A methionine on one helix of FliS, a flagellar secretion chaperone from Gammaproteobacteria, lay near the middle of the site, with leucines beside it and charged residues farther out. Against this surface sat a three-helix minibinder of 81 residues. All structures and binding effects described here were inferred by computation, and none was observed in an experiment.

The target sequence was: MFNSQQALKQYSAVDQTVQAKHTTPHQLTAMLLSGVLRSLETAETAMKQKKFQLKGEQLNQAINIIEELDDSLDLENGGELAQNLRSLYPYMVQVLYKSSFNNDVSLVREVSDLLQEINSAWESIPLQYRNNTSIIK

The starting binder was: MSELFEEMVRVRNVFAGIFLSKYYSSGGGKAFSEEELKEILEAFRKLDEKLEEYKKSGEPSPELKEKIYLILKFLHDILFR

Co-folded model of the target and the binder:
């Protein structure tokens, strides 16, 4: 009990100092992208270790997050980038279903590589534009 | 309703779904230790309290926004470990 509240308090103090000026929808999207990448990494490892229940759980988790990212896109104000992501996210979901059905690690790697490129581009957006996330609703 | 608030709620709902999926797929919570389960439930309770505070204020302080973000990050780190 004390450890969990103390840990949350310590975590809040440290992160507040570093991130206090920049809480934005951009940060929240970055959190979801990081979650997908982590889930895919765990799924890849699970597939290589033949831990198929864990693989299924992690691929389903990744698919659900990608579908939320897709649903969040602002197609009216997000321009060509939002249009491109609207095409890529469903493709990634299809590839992940195929990977799970065939137990094909290379397909998980393909989606991971695409998401790493998206995440890299997302993190490269200059700070002044991060408070205006027209790509999402 | 602000874009930031809607995104916070979206992320909260994603994390709640992940938590519930892990909880029920593990036969009633064996995916988490007793201490972890307590921490997650308290984090969701506090998160919902802060989100309600955000909604009621209309123009929440930067401190309230940051508190919500830090709770979400805590949940992120434990759910995706």

The binder engaged FliS with its first and third helices. From the first, M8, V11, V14 and F15 covered the target's L28, M31 and L32, while R10 paired with its E68 and D71. From the third, Y69, L72 and H76 gathered around the target's M31. Each trial was made from, and compared with, the best design so far, called the template.

The first trial, E7->V/R10->Y/R81->E, was computed to be strongly unfavorable. The binder's E7 had rested on the target's L28, its R10 had formed salt bridges with the target's E68 and D71, and its R81 had grazed the target's R38. The variant had no reliable placement on FliS. Tyrosine cannot balance carboxylate charges, so losing the arginine at position 10 was a plausible cause, though the mutations were not separated.

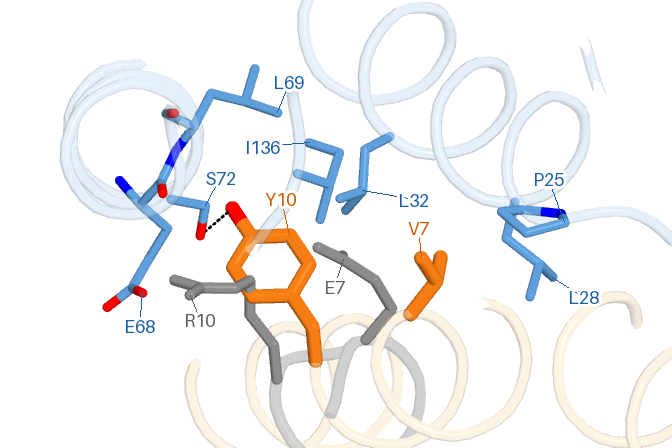
Binder mutations R10->Y and E7->V near the target's L28, E68 and S72, with old side chains in gray, new ones in orange and target residues in blue. Throughout, dashed lines are the polar contacts of just the one model drawn; the description keeps to bonds found in a majority of the models.

E35->R/K46->F/F80->I was also computed to be very unfavorable. Of these binder residues, only F80 had held steady contacts, lying against the target's G35, R38 and I65. A glycine leaves room on a helix surface for a flat ring, which branched isoleucine may have filled poorly. With no dependable model of the complex, this remained a conjecture.

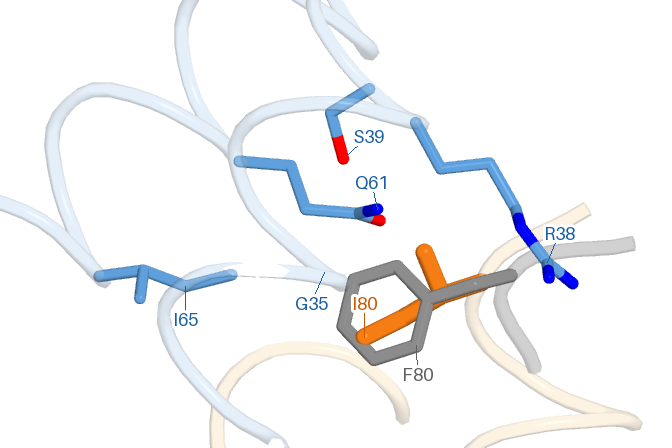
Binder mutation F80->I beside the target's G35, R38 and I65.

For M8->W/L70->Y, the computed effect was unfavorable. The binder's M8 had packed against the target's L28, and its L70 against the target's D15. Both replacements were bulky aromatics, and the variant found no convincing orientation. Crowding was possible, particularly where rigid tryptophan replaced flexible methionine.

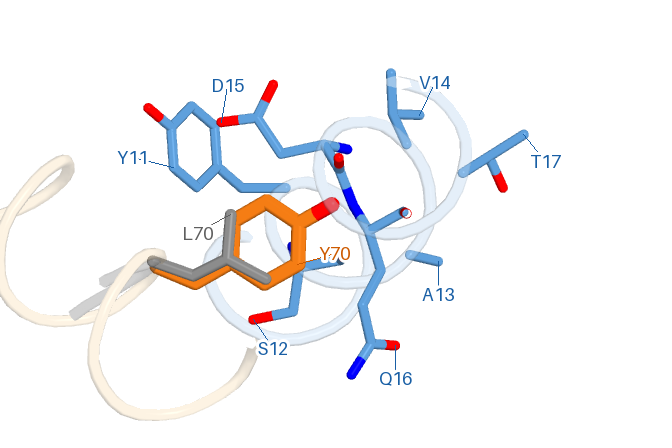
Binder mutation L70->Y near the target's Y11, D15 and Q16, with the variant laid onto the earlier design's pose.

A large unfavorable effect was computed for M8->L/K38->L/K65->Q, and again the binding mode was uncertain. In the template, the binder's K38 had no lasting partner and its K65 only brushed the target's T23. Leucine kept position 8 hydrophobic, so any fault there more likely lay in how its branched shape met the target's L28.

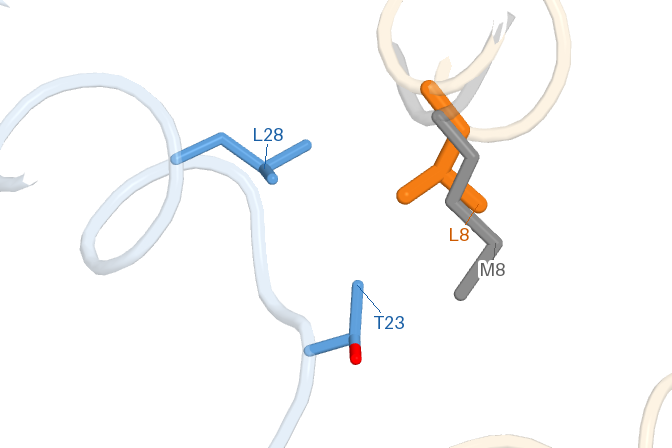
Binder mutation M8->L with the target's T23 and L28.

L4->Y/K65->L came out unfavorable in the computation. The binder's L4 had sat against the target's T24 and P25, where a loop runs into a helix, and its K65 had been close to the target's T23. No trustworthy complex emerged. Tyrosine may have fitted that corner less well, although the loss of lysine could also have contributed.

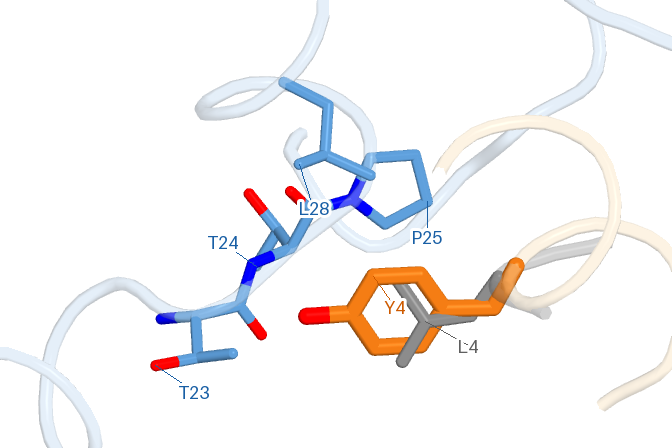
Binder mutation L4->Y beside the target's T23, T24, P25 and L28.

E35->H/L70->M/L79->A was computed to be essentially neutral. The binder's new H35 reached the target's F2 and its A79 skimmed the target's Q61, whereas M70 gave up the contact that leucine had made with the target's D15. Elsewhere, the binder's K65 settled on the target's T23 and its H76 hydrogen-bonded to the target's S34. Gains and losses may have cancelled, and the starting design remained the template.

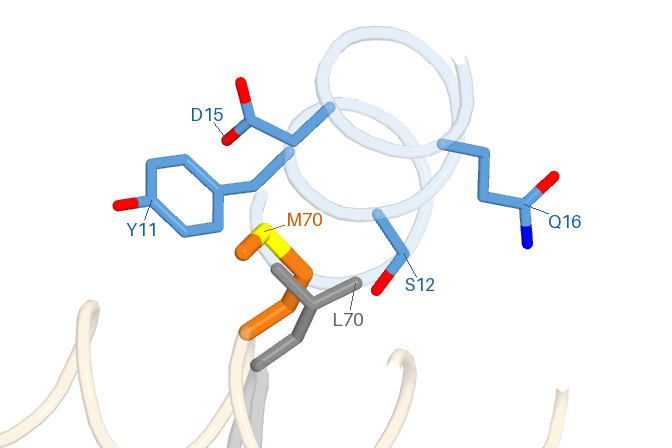
Binder mutation L70->M near the target's Y11, D15 and Q16.

E7->Q/K38->E/H76->F was computed to be strongly favorable. As glutamate, binder position 7 had only packed on the target's L28. As glutamine, it also reached the target's P25 and I136 and formed a hydrogen bond with T29. A neutral amide can both donate and accept hydrogen bonds, and it costs less to bury beside nonpolar groups than a carboxylate does.

On the third helix, the binder's H76 had touched the target's M31 and hydrogen-bonded to its backbone. F76 gave up that bond but spread across the target's M31, S34, G35 and R38, as might suit a nonpolar ring lying over a glycine. The binder's K73 also gained contact with that methionine, while its F80 lost packing against the target's R38. Binder position 38 had no steady partner before or after. The credit could not be divided among the three mutations, and all were carried into the new template.

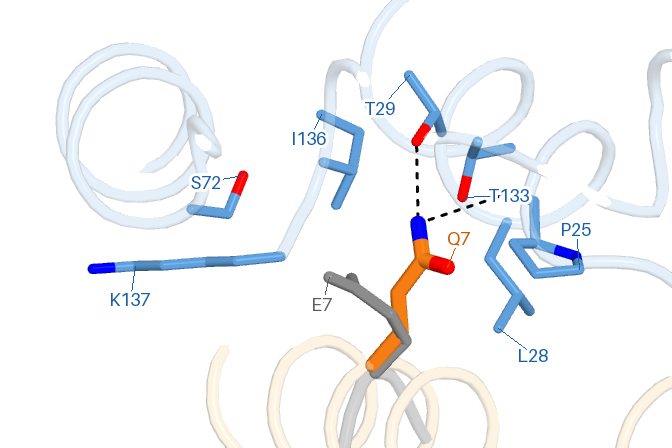
Binder mutation E7->Q among the target's P25, L28, T29 and I136.

With L4->S/K22->F/L72->Y, the computed result was sharply unfavorable. The binder's small S4 scarcely reached the target's P25, where leucine had covered both T24 and P25. Its F22 packed on the target's Q61, which lysine had only grazed, and its Y72 touched the target's L28 as well as M31. The binder's V11 also gained the target's L28, but its F15 came away from the target's M31. The larger ring at position 72 may have disturbed the packing around the methionine.

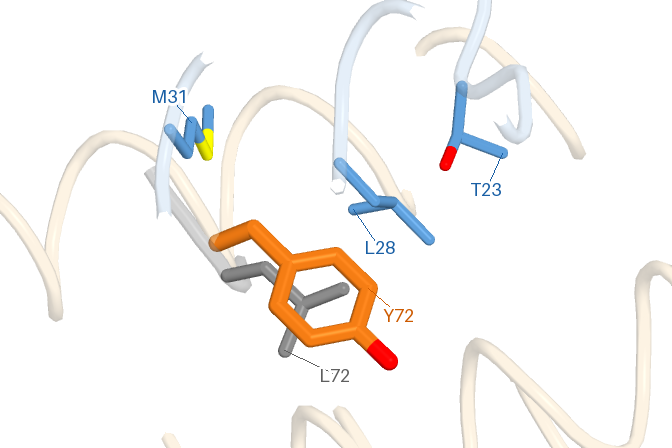
Binder mutation L72->Y with the target's T23, L28 and M31.

E38->F/L72->M proved highly unfavorable by computation, leaving no credible bound arrangement. The binder's L72 had lain against the target's M31, while its E38 had been clear of the interface. Methionine may have matched the space less well than leucine, or an exposed phenylalanine may have suited the binder's second helix poorly.

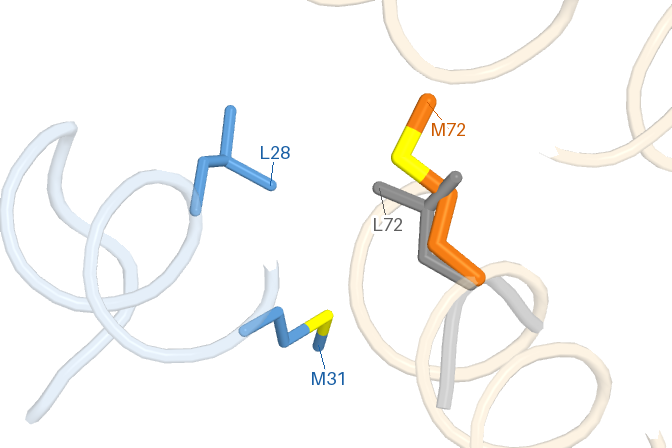
Binder mutation L72->M beside the target's L28 and M31.

The computed effect of L4->K/R45->V/K46->E was strongly unfavorable, and the variant could not be placed with confidence. Of the three binder residues, only L4 had been in steady contact, against the target's T24 and P25. Lysine brought a charge to that packing site. Valine, a weak helix former, might separately have unsettled the second helix.

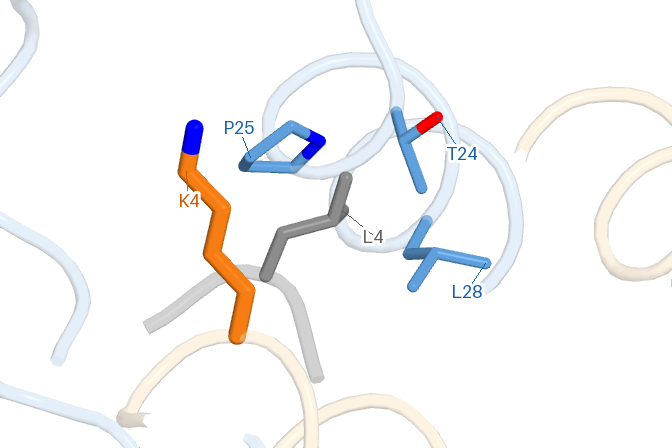
Binder mutation L4->K near the target's T24, P25 and L28.

V11->A/K22->R was computed to carry a large unfavorable effect. The binder's V11 had packed on the target's L32, which alanine could hardly reach. Its R22 made a hydrogen bond to the target's Q61, where lysine had made only glancing contact. The binder shifted, bringing its E3, V14 and Y69 onto the target's P25, I65 and L28, respectively, and taking its Y69 off the target's Q27. A peripheral hydrogen bond apparently did not make up for thinner central packing.

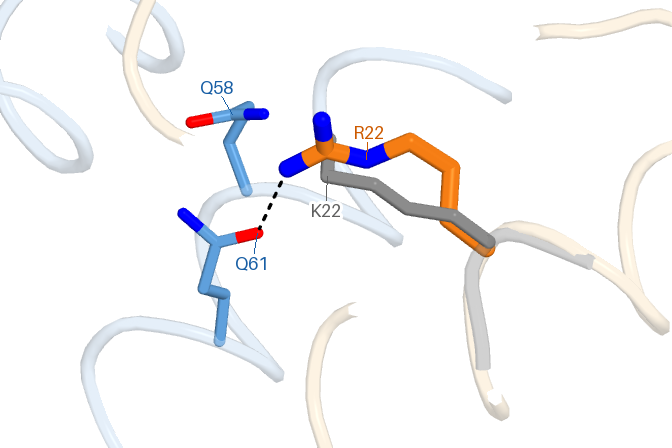
Binder mutation K22->R beside the target's Q58 and Q61.

For L4->F/E42->W, the computation gave a very unfavorable result and no settled binding mode. The binder's E42 had lacked a regular partner, whereas its L4 had fitted against the target's T24 and P25. Phenylalanine preserved the hydrophobicity there but changed the shape, which may have mattered, as may the large tryptophan added to the second helix.

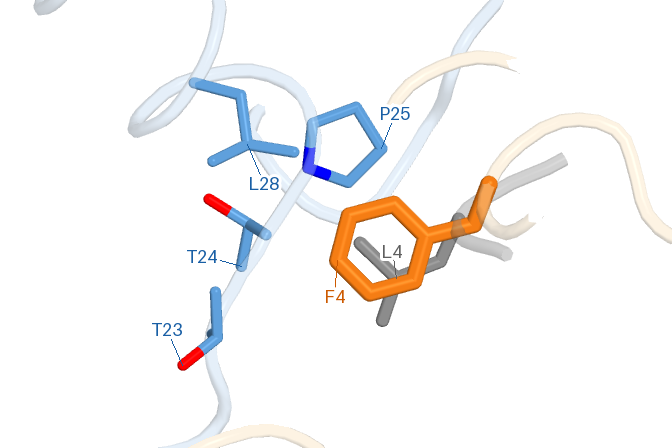
Binder mutation L4->F with the target's T23, T24, P25 and L28.

L20->Y/K50->L was computed to be favorable. Neither binder position touched FliS steadily, before or after mutation. The binder's R10 did regain the salt bridge to the target's D71 seen in the starting design, but local contacts did not explain why. An indirect effect on the packing of the binder's own helices was possible. Both mutations joined the template.

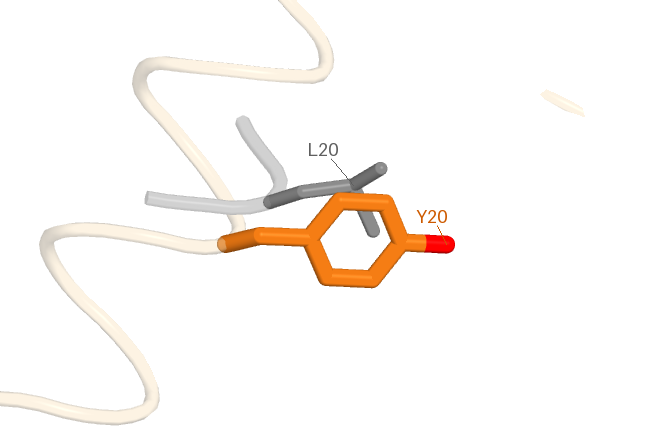
Binder mutation L20->Y, with no target residue close enough to be drawn.

An unfavorable result was computed for R10->M/K22->A/L70->P. The binder's R10 had formed salt bridges with the target's E68 and D71, hydrogen-bonded to the E68 backbone and leaned on S72. Methionine offered only packing, against the target's L32 and E68. The binder's A22 lost its light touch on the target's Q58 and Q61, and its P70 lost the target's Y11, which leucine had contacted in this template. The binder moved, and despite new contacts along its first helix, its K65 and K73 left the target's T23 and M31. Both the missing charge and a proline within a helix were plausible liabilities.

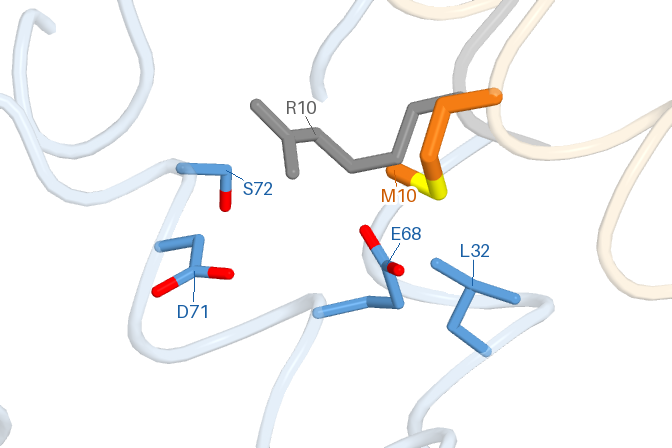
Binder mutation R10->M among the target's L32, E68, D71 and S72.

K65->R/I71->T was likewise computed to be unfavorable. The binder's K65 had packed on the target's T23, but arginine merely brushed T24, so keeping the charge did not keep the fit. Binder position 71 had no steady target contact in either form, though polar threonine may have weakened the helical bundle. As the binder shifted, its L4, M8 and R10 lost the target's T23, L28 and S72, respectively.

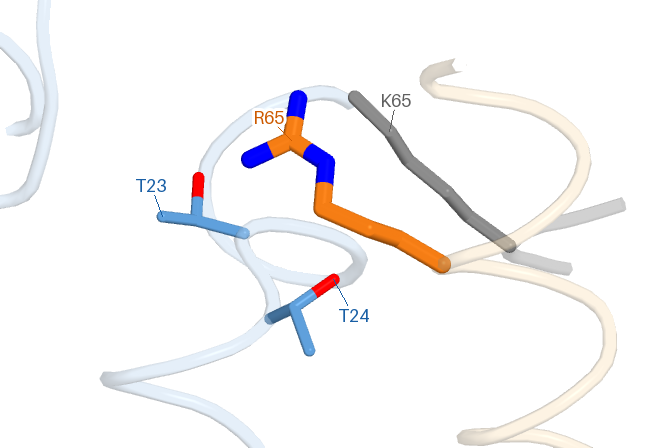
Binder mutation K65->R next to the target's T23 and T24.

The computation found L4->I/E38->N/I71->V unfavorable. The binder's L4 had spanned the target's T23, T24 and P25, and isoleucine kept only the latter pair. Binder positions 38 and 71 stayed away from FliS. The binder's E3 gained the target's K137, but its M8 lost the target's L28 and its R10 lost the salt bridge to the target's D71. Even a leucine isomer may have altered how the first helix was seated.

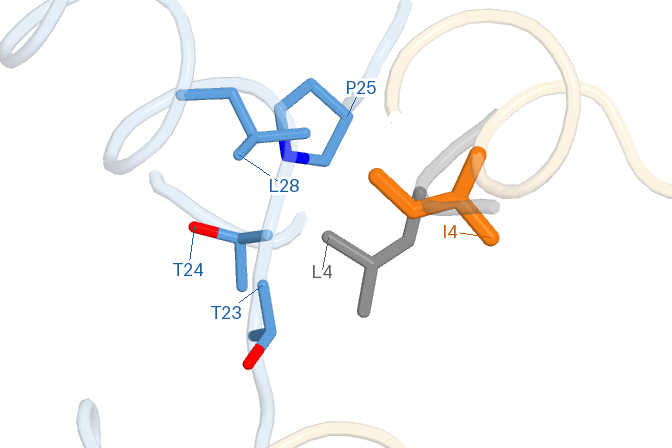
Binder mutation L4->I against the target's T23, T24, P25 and L28.

L4->F/V11->L/E63->D was computed to be strongly unfavorable, with no reliable complex. The binder's L4 had covered the target's T23 to P25 and its V11 the target's L32, so enlarging both may have overfilled the interface. Aspartate preserved the negative charge that the binder's E63 had held near the target's D15.

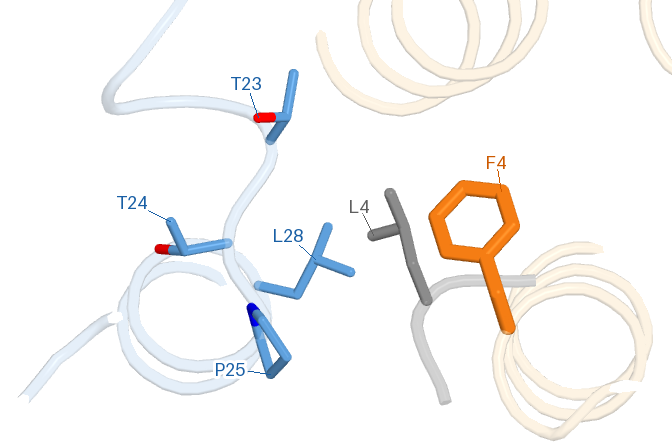
Binder mutation L4->F near the target's T23, T24, P25 and L28.

For F15->L/E42->V/F76->M, the computed effect was large and unfavorable. Both binder phenylalanines had packed on the target's M31. The binder's L15 no longer reached it, and its M76 kept M31 but lost the target's S34, G35 and R38. Its V42 remained outside the interface. In the shifted complex, the binder's D77 gained a salt bridge with the target's R38, while its K65, Y69 and L70 lost the target's T23, Q27 and Y11. Aromatic rings pack well against methionine sulfur, and their removal was the likeliest explanation.

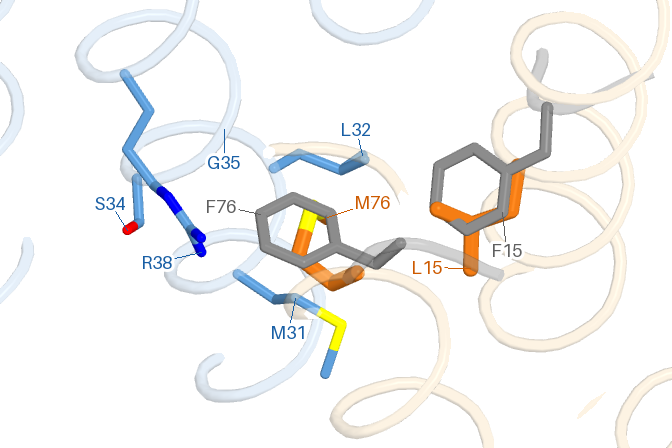
Binder mutations F76->M and F15->L around the target's M31, S34, G35 and R38.

E39->Y/E63->K/L70->F was computed to be unfavorable. The binder's Y39 made a new contact with the target's S4, and its F70 kept leucine's contact with the target's Y11. Its K63 removed the like-charge pairing with the target's D15 but formed no salt bridge. Elsewhere, the binder's E3 gained the target's K137, and its E66 hydrogen-bonded to the backbone of the target's T23 as its K65 left that residue. These changes did not clearly account for the decline.

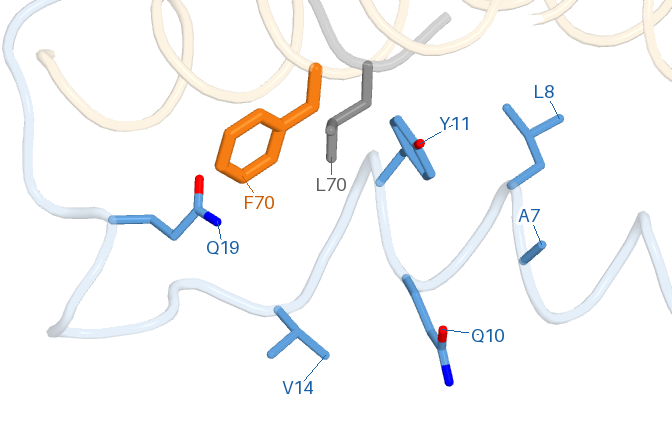
Binder mutation L70->F near the target's Q10, Y11 and V14.

The best design therefore carried E7->Q/K38->E/H76->F and L20->Y/K50->L. It was computed to be far more favorable than the starting binder, with a confidently modelled interface.

Its sequence was: MSELFEQMVRVRNVFAGIFYSKYYSSGGGKAFSEEELEEILEAFRKLDELLEEYKKSGEPSPELKEKIYLILKFLFDILFR

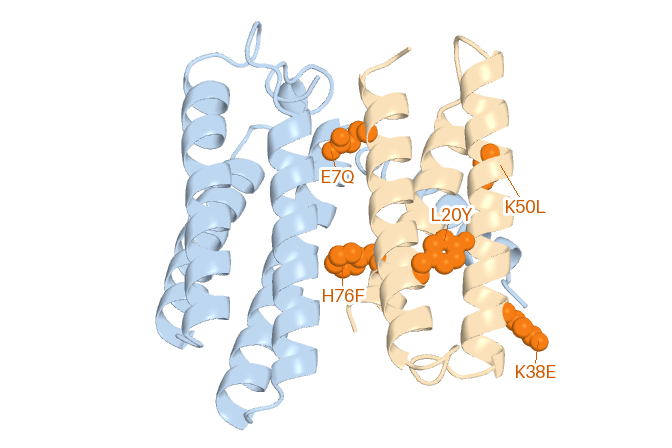
The whole final complex, with the target in pale blue, the binder in pale orange and side chains that differ from the start as orange spheres.

The predictions favored a binder that enclosed the target's M31 with aromatic residues at positions 15, 69 and 76 and leucine at 72, with phenylalanines at 76 and 80 lying over the target's G35. Along the first helix they favored closely fitted nonpolar side chains: L4 against the target's T23 to P25, M8 against its L28 and V11 against its L32. The preferred polar groups were the neutral amide of binder Q7 at the target's T29 and the arginine at binder position 10 facing the target's E68 and D71, with binder K65 resting on the target's T23.

Since mutations always came in groups, each preference remained an inference. The predictions argued against resizing or reshaping the fitted side chains, removing the aromatic rings around the methionine, neutralizing binder R10, or trading central packing for new contacts at the rim.